# A nanobody against a bacterial MaoC-like protein

The starting design is a 120-residue nanobody that sits on a patch of loops and short helices of a bacterial MaoC-like domain-containing protein, reaching it through all three CDRs and part of the framework. All structures and binding effects described here come from computation rather than experiment.

Target sequence: MRVITVTTTGKIWLFNDSLVIYSEISGIFVTVYNAFTQQNKKYMEKVIINSYEDFEKLVGQQIGVSEYVELTQERINLFADATLDHQWIHIDTERAKTESPFKSTIAHGYLTLSMLPHLWNQIIEVNNLKMMINYGMDKMKFGQAVLSGQSIRLVASLHSLANLRGVAKAEIKFAIEIQGEKKKALEGIAVFLYYFN

Starting nanobody: QVQLQESGGGLVQAGGSLRLSCAASGSTSSIGFMGWYRQAPGKEREFVAGIFKDGSINYADSVKGRFTISRDNDTVYLQMNSLKPEDTAVYYCAAWVFYGGSIDNFKYYWGQGTQVTVSS

Predicted structure:
Amino acid sequence: MRVITVTTTGKIWLFNDSLVIYSEISGIFVTVYNAFTQQNKKYMEKVIINSYEDFEKLVGQQIGVSEYVELTQERINLFADATLDHQWIHIDTERAKTESPFKSTIAHGYLTLSMLPHLWNQIIEVNNLKMMINYGMDKMKFGQAVLSGQSIRLVASLHSLANLRGVAKAEIKFAIEIQGEKKKALEGIAVFLYYFN
Amino acid sequence: QVQLQESGGGLVQAGGSLRLSCAASGSTSSIGFMGWYRQAPGKEREFVAGIFKDGSINYADSVKGRFTISRDNDTVYLQMNSLKPEDTAVYYCAAWVFYGGSIDNFKYYWGQGTQVTVSS
């Protein structure tokens, strides 16, 4: 049992992964806050957005950097099956060792792009939403190939924000970085529509 | 619509050097990679060395430290030093064209090959 108490005079405990506040004035435990995801303090700097105004404070700034995710051969093969793109350069590991300019199989460029929603969710949490729409992309450019077994991450900045009759249009300037590499796998602007309650 | 012309092959003693060149012509602005492959009798064609449009270079492990690839416009060169009998093969220039800025969408073209023979 982990119990947290927060008051002007109280103490804090963790209770079942939640913050519990004990007030010595009232003599009660209050508030169970689902506390720490112990998902690594250094990238728990996930940005919390509860309103358009919270979002607005970040215009022109970097929002965050995701964890690295490994693009395994198994994931590449699954993407090949899902998209019907079985070109040998993606799936034929033996041929690629000797015939590929990269000396390896490579991830589909679209697989790398398709990881964006997962990586974005590691950077930001937007609350009080009716819905969110992945609206589109702008100025997208594919770059360096991602070899099978390499790891990628997202670096994202809030390029612009507009209020469209109560809808927040966020333009996210992003890059997909490859671990240990100077050149990016891809970059562009992602456009998300956020409908706040 | 890319043509490749190799030159520089020949006979050399073990420990010697050769320099191969490959001139590309035709629709060369779309070339994203140029390189060298080799095929020994009875073996499959294998990658040797190549250079991407952005200047990054790959070598096969068997030639690292002995071979150097370079580029001048649409011509690539392979300087082969410390040659071994195992380097005996037909050397093919290849050009890879990547369409639409996507590495996933490509064609490649071969030269006719140049013989390299390294005697013991």
């Amino acid at each position: 049992m982990r119990v947290i108490t927060v008051t002007t005079t109280g103490k804090i405990w963790l209770f079942n992964d939640s913050l519990v506040i004990y007030s010595e004035i009232s003599g009660i435990f209050v508030t169970v806050y689902n506390a720490f995801t112990q998902q690594n303090k250094k990238y728990m700097e996930k940005v919390i957005i509860n309103s358009y105004e919270d979002f607005e404070k970040l215009v022109g700034q970097q929002i965050g950097v995701s964890e690295y995710v490994e693009l395994t051969q198994e994931r590449i093969n699954l993407f090949a099956d899902a998209t019907l793109d079985h070109q040998w350069i993606h799936i034929d590991t033996e041929r690629a060792k000797t015939e590929s300019p990269f000396k390896s199989t490579i991830a589909h460029g679209y697989l790398t792009l398709s990881m964006l929603p997962h990586l974005w969710n590691q950077i930001i949490e937007v609350n009080n939403l009716k819905m969110m729409i992945n609206y589109g992309m702008d100025k997208m450019k594919f770059g360096q190939a991602v070899l099978s077994g390499q790891s990628i991450r997202l670096v994202a900045s809030l390029h612009s924000l507009a209020n469209l009759r109560g809808v927040a249009k966020a333009e996210i300037k992003f890059a997909i970085e490859i671990q240990g590499e100077k050149k990016k796998a891809l970059e562009g602007i992602a456009v998300f529509l956020y409908y706040f309650n | 619509q890319v043509q490749l012309q190799e030159s520089g092959g020949g006979l050399v003693q073990a420990g010697g050097s050769l320099r191969l060149s490959c001139a590309a012509s035709g629709s060369t602005s779309s070339i994203g990679f140029m390189g060298w492959y080799r095929q020994a009798p009875g073996k499959e064609r294998e990658f040797v060395a190549g250079i991407f449009k952005d200047g990054s270079i790959n070598y096969a492990d068997s030639v690292k430290g002995r071979f150097t690839i370079s580029r001048d416009n649409d011509t690539v060169y392979l300087q082969m030093n410390s040659l071994k009998p195992e380097d005996t093969a037909v050397y093919y220039c290849a050009a890879w064209v990547f369409y639409g800025g996507s590495i996933d969408n490509f064609k490649y073209y071969w030269g006719q090959g140049t013989q390299v023979t390294v005697s013991s």

Residues are numbered sequentially along each chain, not by an antibody scheme. Binder Phe33 in CDR1, Phe52 in CDR2 and Trp96 in CDR3 gather around target Pro101, while framework Tyr37 and Phe47 lie along target residues 98 to 103. Elsewhere in CDR3, Ile103 rests against target Phe102, Ile106 and Ala145, Asp104 sits beside target His90, and Phe106 meets target Ile89. Each variant is compared with the working design, the best obtained up to that point.

## The interface rim and CDR3

The first variant, Thr28→Ile + Tyr108→Glu, is expected to help. Binder position 28, in CDR1, has no lasting target contact with either side chain. In CDR3, Tyr108 hydrogen-bonds to target Arg95, whereas Glu108 forms a salt bridge with it and a hydrogen bond to target Trp88, at the price of lying near the like-charged target Glu99. The charge pair is a plausible source of the gain, but neither swap is tested alone. Both enter the working design.

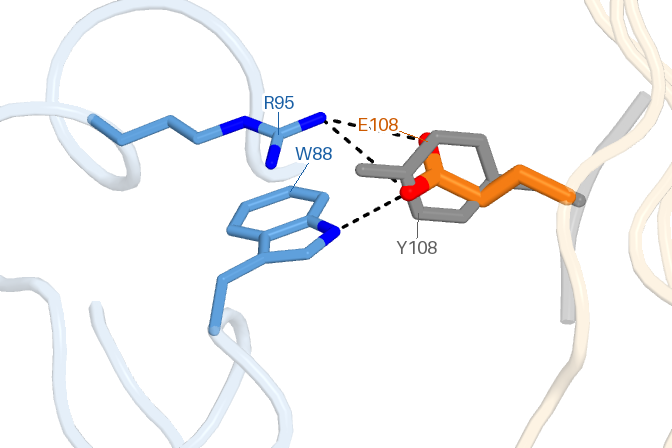
Tyr108→Glu beside target Trp88 and Arg95, with the old binder laid onto the new pose; the old side chain is gray, the new one orange and target residues blue. Dashes in these pictures mark polar contacts in a single prediction; a bond that most other predictions lack is treated as absent in the text.

Asn58→Glu, in CDR2, is expected to make little difference. The asparagine's hydrogen bond to the backbone of target Pro101 disappears, but glutamate still lies against the proline, and the backbone of binder Tyr59 gains a bond to target Lys103. These changes may offset one another, and Asn58 stays.

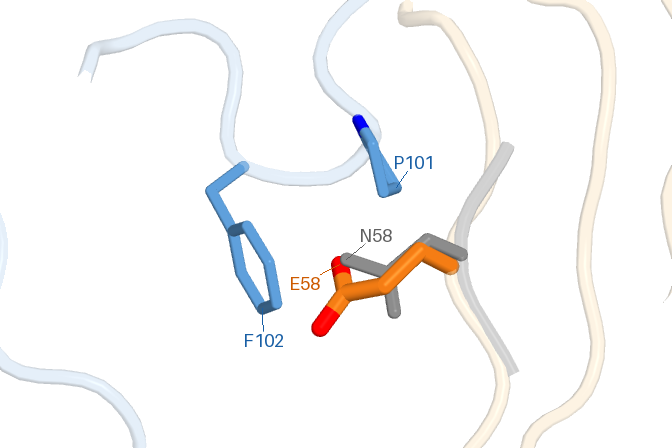
Asn58→Glu with target Pro101 and Phe102.

Ile103→Gly, in CDR3, is expected to help. Isoleucine presses against target Phe102 and Ile106, which glycine only grazes, and binder Trp96 gains contact with target Ile89. The lost packing does not explain an improvement; perhaps glycine lets the loop settle in a way that a side chain hinders. Gly103 is carried forward.

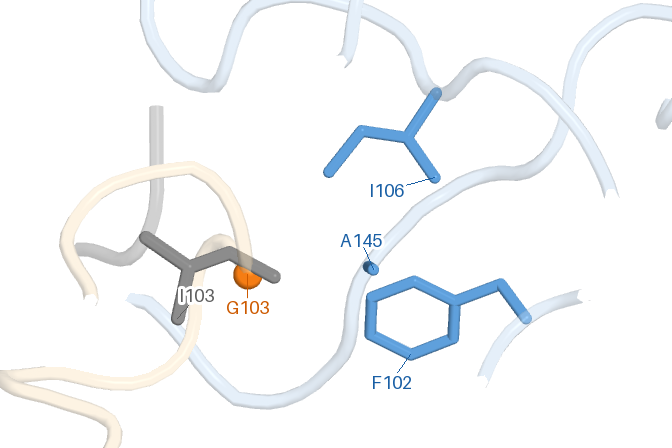
Ile103→Gly with target Phe102, Ile106 and Ala145.

## CDR3 and the target loop at residues 142–145

With Gly101→Asp, the expected effect is to hurt binding badly. In the working design, this CDR3 glycine makes backbone-to-backbone hydrogen bonds with target Gln144 and Ala145. Aspartate loses them and only skims the loop, while the pose shifts and binder Phe33 leaves target Pro101.

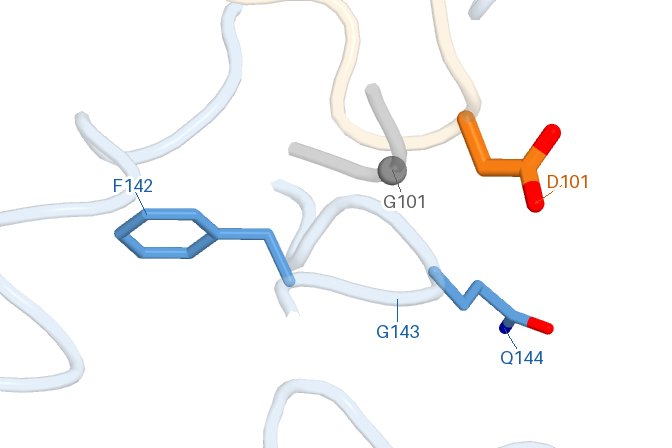
Gly101→Asp with target Phe142, Gly143 and Gln144.

Gly101→Tyr is also expected to hurt severely. The ring makes only glancing contact with target Gly143 and Ala145, and the backbone bonds are again missing. Since tyrosine is neutral, charge is unlikely to be the common problem.

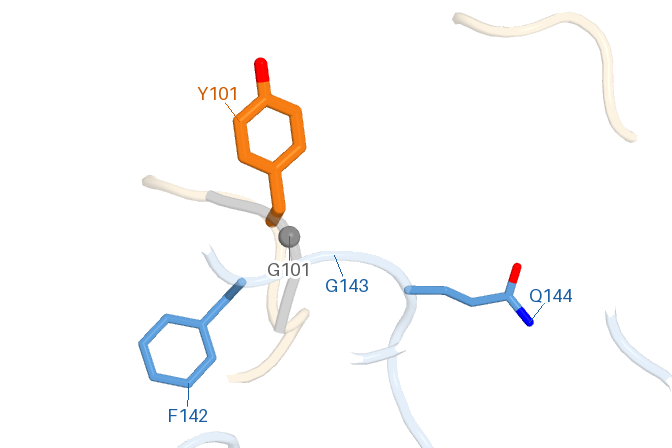
Gly101→Tyr with target Phe142, Gly143 and Gln144.

Gly101→Ile is expected to hurt a great deal as well. Isoleucine does pack against target Gly143, but without the backbone pairing. Acidic, aromatic and aliphatic replacements thus fare alike, suggesting that the pairing needs the close approach or backbone angles that glycine permits.

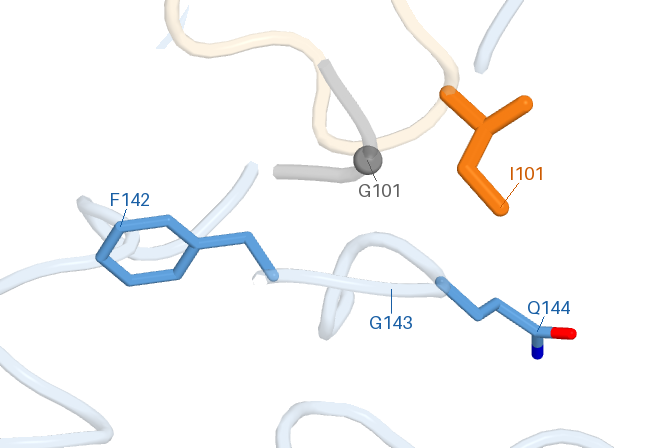
Gly101→Ile with target Phe142, Gly143 and Gln144.

Together, Phe52→Ile + Gly101→Tyr are expected to hurt heavily. Binder Ile52 keeps contact with target Pro101 but exchanges Phe102 for Thr98 and Ser100, while binder Tyr101 leans on target Phe142 with no backbone pairing. The tyrosine swap is already very costly alone, so the share due to Ile52 is unclear. Gly101 remains in the working design.

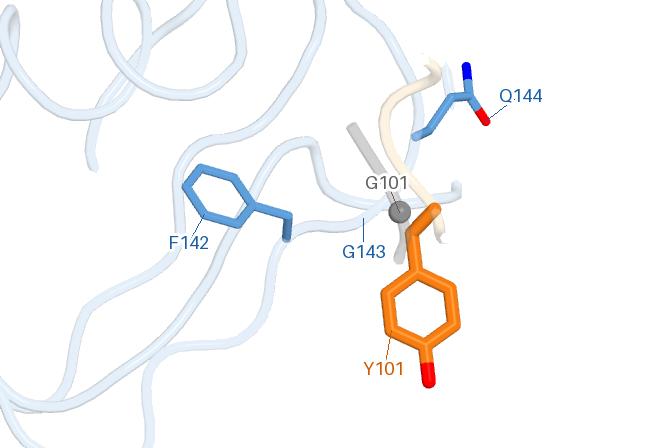
Gly101→Tyr with target Phe142, Gly143 and Gln144.

## The surface around target Ile89 and Pro101

Trp96→Leu + Phe106→His, both in CDR3, is expected to hurt greatly. In the working design, Trp96 spans target Trp88, Ile89 and residues 99 to 101, and Phe106 covers target Gln87, Trp88 and Ile89. The variant cannot be placed reliably on the target, so its contacts are unknown. Smaller or more polar side chains may cover this largely hydrophobic surface poorly, though the swaps cannot be judged separately.

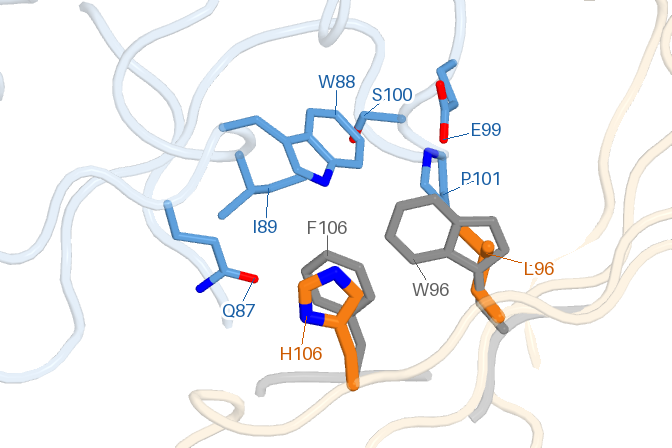
Trp96→Leu + Phe106→His with target Gln87, Trp88, Ile89, Glu99, Ser100 and Pro101, the variant laid onto the earlier design's pose.

Gly103→Trp is expected to hurt. Where glycine makes little contact, tryptophan lies against target Phe102 and Ala145 and hydrogen-bonds to the backbone of target Gly143. However, binder Gly101 loses its bond to target Gln144, so the added bulk may disturb the neighbouring backbone pairing.

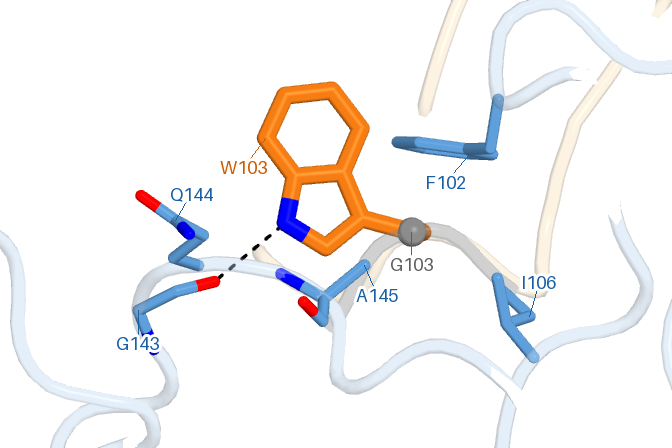
Gly103→Trp with target Phe102, Ile106, Gly143, Gln144 and Ala145.

In CDR2, Phe52→Trp is expected to help. Both side chains pack against target Pro101 and Phe102, so no new partner accounts for the gain. Aromatic faces stack well on proline, and the broader indole probably covers these residues more fully. Trp52 joins the working design.

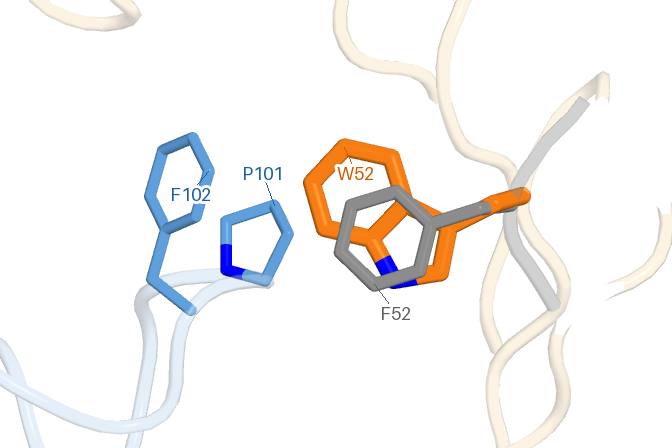
Phe52→Trp with target Pro101 and Phe102.

The swap Trp52→Leu is expected to hurt. The pose shifts, and leucine meets target Glu99, Ser100 and Lys103 instead of Pro101 and Phe102; binder Phe33 also loses the proline. Hydrophobicity alone seems insufficient here, and a flat ring may be what holds the binder in register.

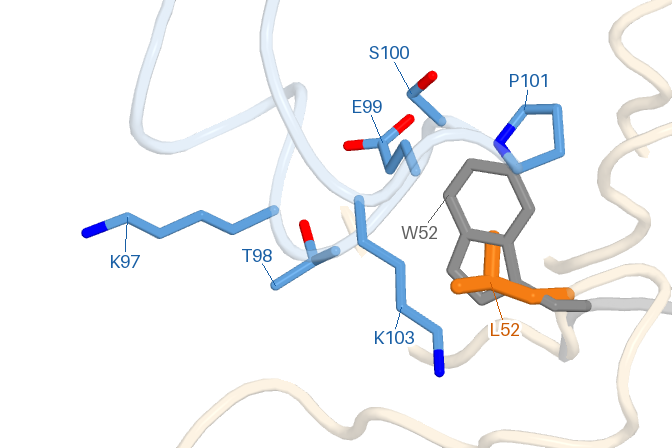
Trp52→Leu with target Lys97, Thr98, Glu99, Ser100, Pro101 and Lys103, the old binder laid onto the new pose.

Phe33→Met, in CDR1, is expected to hurt sharply. Phenylalanine rests on target Pro101, whereas methionine merely brushes target Glu99. Binder Gly101 and Asp104 also lose backbone bonds, to target Gln144 and Gln87 respectively, which suggests that the ring helps seat CDR3 too.

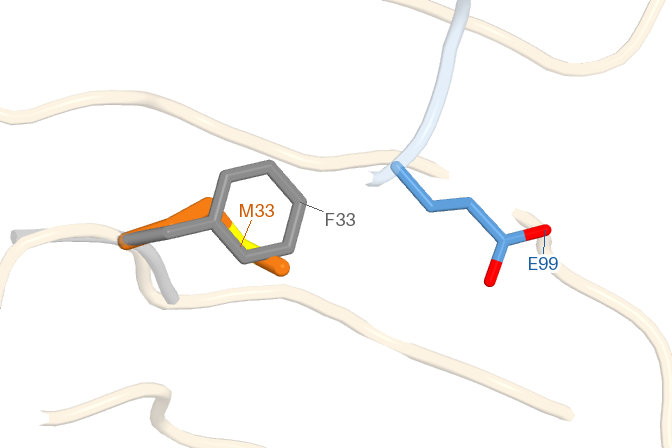
Phe33→Met with target Glu99, the old binder laid onto the new pose.

## CDR3 near target His90, and the surrounding contacts

Asp104→Ser is expected to hurt. The binder's aspartate hydrogen-bonds to target His90 and the backbone of target Gly109, while its own backbone bonds to target Gln87. Serine keeps His90 and picks up target Asp85, but loses the other links, and the pose shifts. The longer carboxylate side chain appears better able to bridge this polar site.

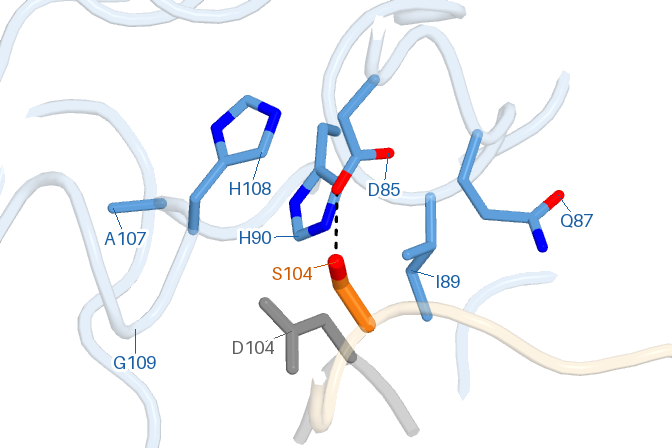
Asp104→Ser with target Asp85, Gln87, Ile89, His90, Ala107, His108 and Gly109.

For Phe106→Arg, the swap is expected to hurt severely. Phenylalanine covers target Gln87, Trp88 and Ile89, but with arginine no dependable binding mode emerges. A flexible, charged side chain is probably a poor substitute for a nonpolar ring on this surface.

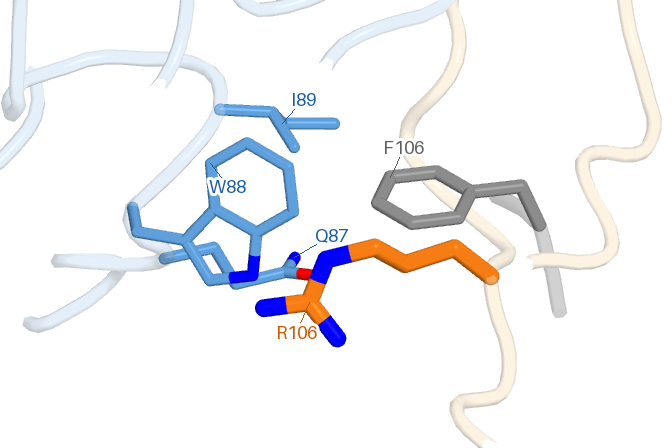
Phe106→Arg with target Gln87, Trp88 and Ile89.

Phe33→Tyr is expected to leave binding about the same. Tyrosine keeps the contact with target Pro101, which binder Phe98 now also reaches. Set beside the methionine variant, this suggests that the ring matters and a hydroxyl is merely tolerated. The working design keeps Phe33.

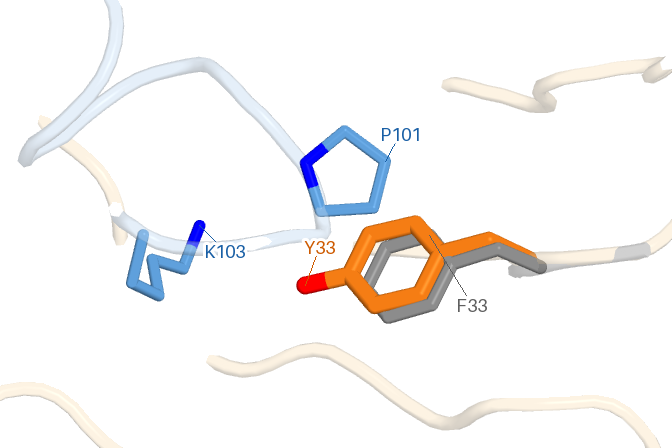
Phe33→Tyr with target Pro101 and Lys103.

The pair Gly101→Arg + Asp104→Ser is expected to hurt. The pose shifts and the hydrogen bonds of both original residues vanish. Binder Arg101 only grazes target Tyr110, and binder Ser104 sits loosely by target Asp85, Gln87 and Tyr110. The contacts do not explain why the penalty is milder than for the single swaps of Gly101.

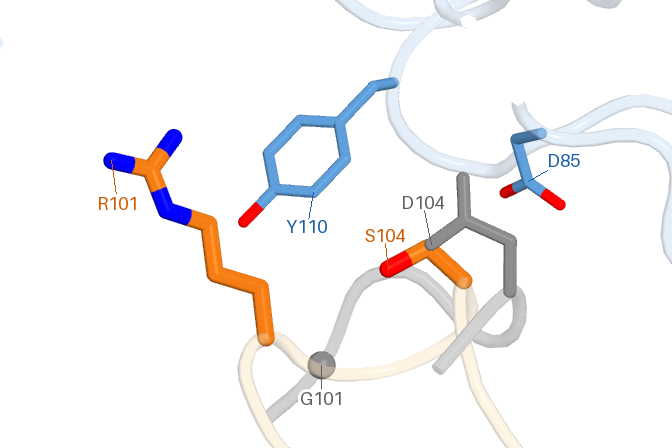
Gly101→Arg + Asp104→Ser with target Asp85 and Tyr110, the old binder laid onto the new pose.

Gly101→Met + Glu108→Lys is expected to hurt badly. Methionine lies against target Phe142 and Gly143 in place of the backbone pairing. Lysine reverses the charge relationships, forming a salt bridge with target Glu99 while facing the like-charged target Arg95. Because the other replacements of Gly101 are costly too, the lysine's contribution remains uncertain.

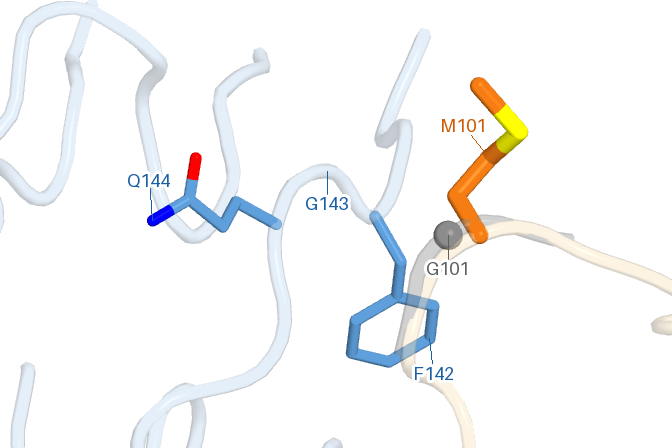
Gly101→Met with target Phe142, Gly143 and Gln144.

Gly103→Gln is expected to hurt greatly. Glutamine adds packing with target Phe102 and Ala145 and a hydrogen bond to the latter's backbone, but binder Gly101 loses its pairing with target Gln144 and Ala145. Tryptophan disrupts only part of that pairing and costs less, so the penalty may reflect disturbance of the loop more than side-chain size. Gly103 stays.

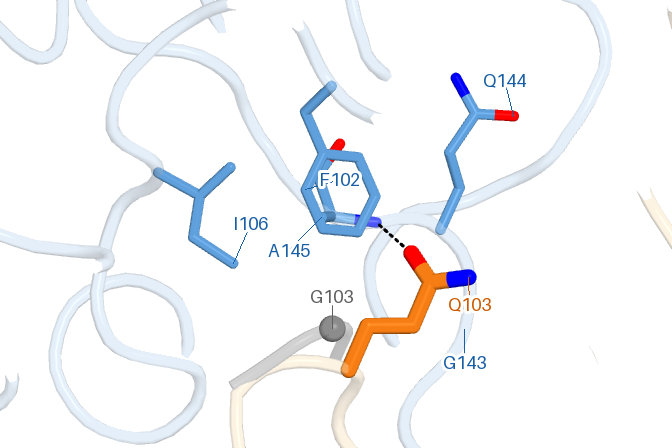
Gly103→Gln with target Phe102, Ile106, Gly143, Gln144 and Ala145.

## What the target wants from a binder

The best design overall carries Thr28→Ile + Phe52→Trp + Ile103→Gly + Tyr108→Glu. It is predicted to bind far better than the starting nanobody, with a confidently modelled interface.

Final nanobody: QVQLQESGGGLVQAGGSLRLSCAASGSISSIGFMGWYRQAPGKEREFVAGIWKDGSINYADSVKGRFTISRDNDTVYLQMNSLKPEDTAVYYCAAWVFYGGSGDNFKEYWGQGTQVTVSS

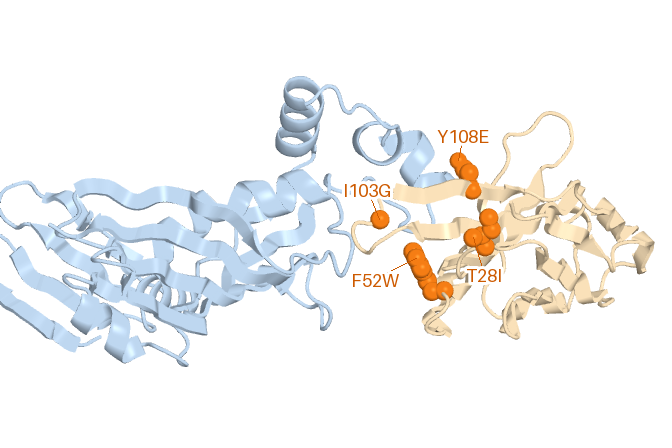
The whole final complex, with the target pale blue, the binder pale orange and the side chains that differ from the start as orange spheres.

The predictions favor aromatic rings around target Pro101 and Phe102: phenylalanine or tyrosine at binder position 33, and tryptophan ahead of phenylalanine at 52. They also favor keeping binder Trp96 and Phe106 over target Trp88 and Ile89, although Trp96 is never changed alone. Among polar contacts, they favor binder Asp104 at target His90 and Gly109 and, less certainly, binder Glu108 opposite target Arg95. Binder position 58 accepts asparagine or glutamate.

Along target Gln144 and Ala145, the predictions favor backbone pairing, with glycine at binder positions 101 and 103. The changes to avoid are adding side chains at either glycine, even ones that make new contacts, replacing the interface rings with aliphatic or charged residues, and shortening Asp104 to serine.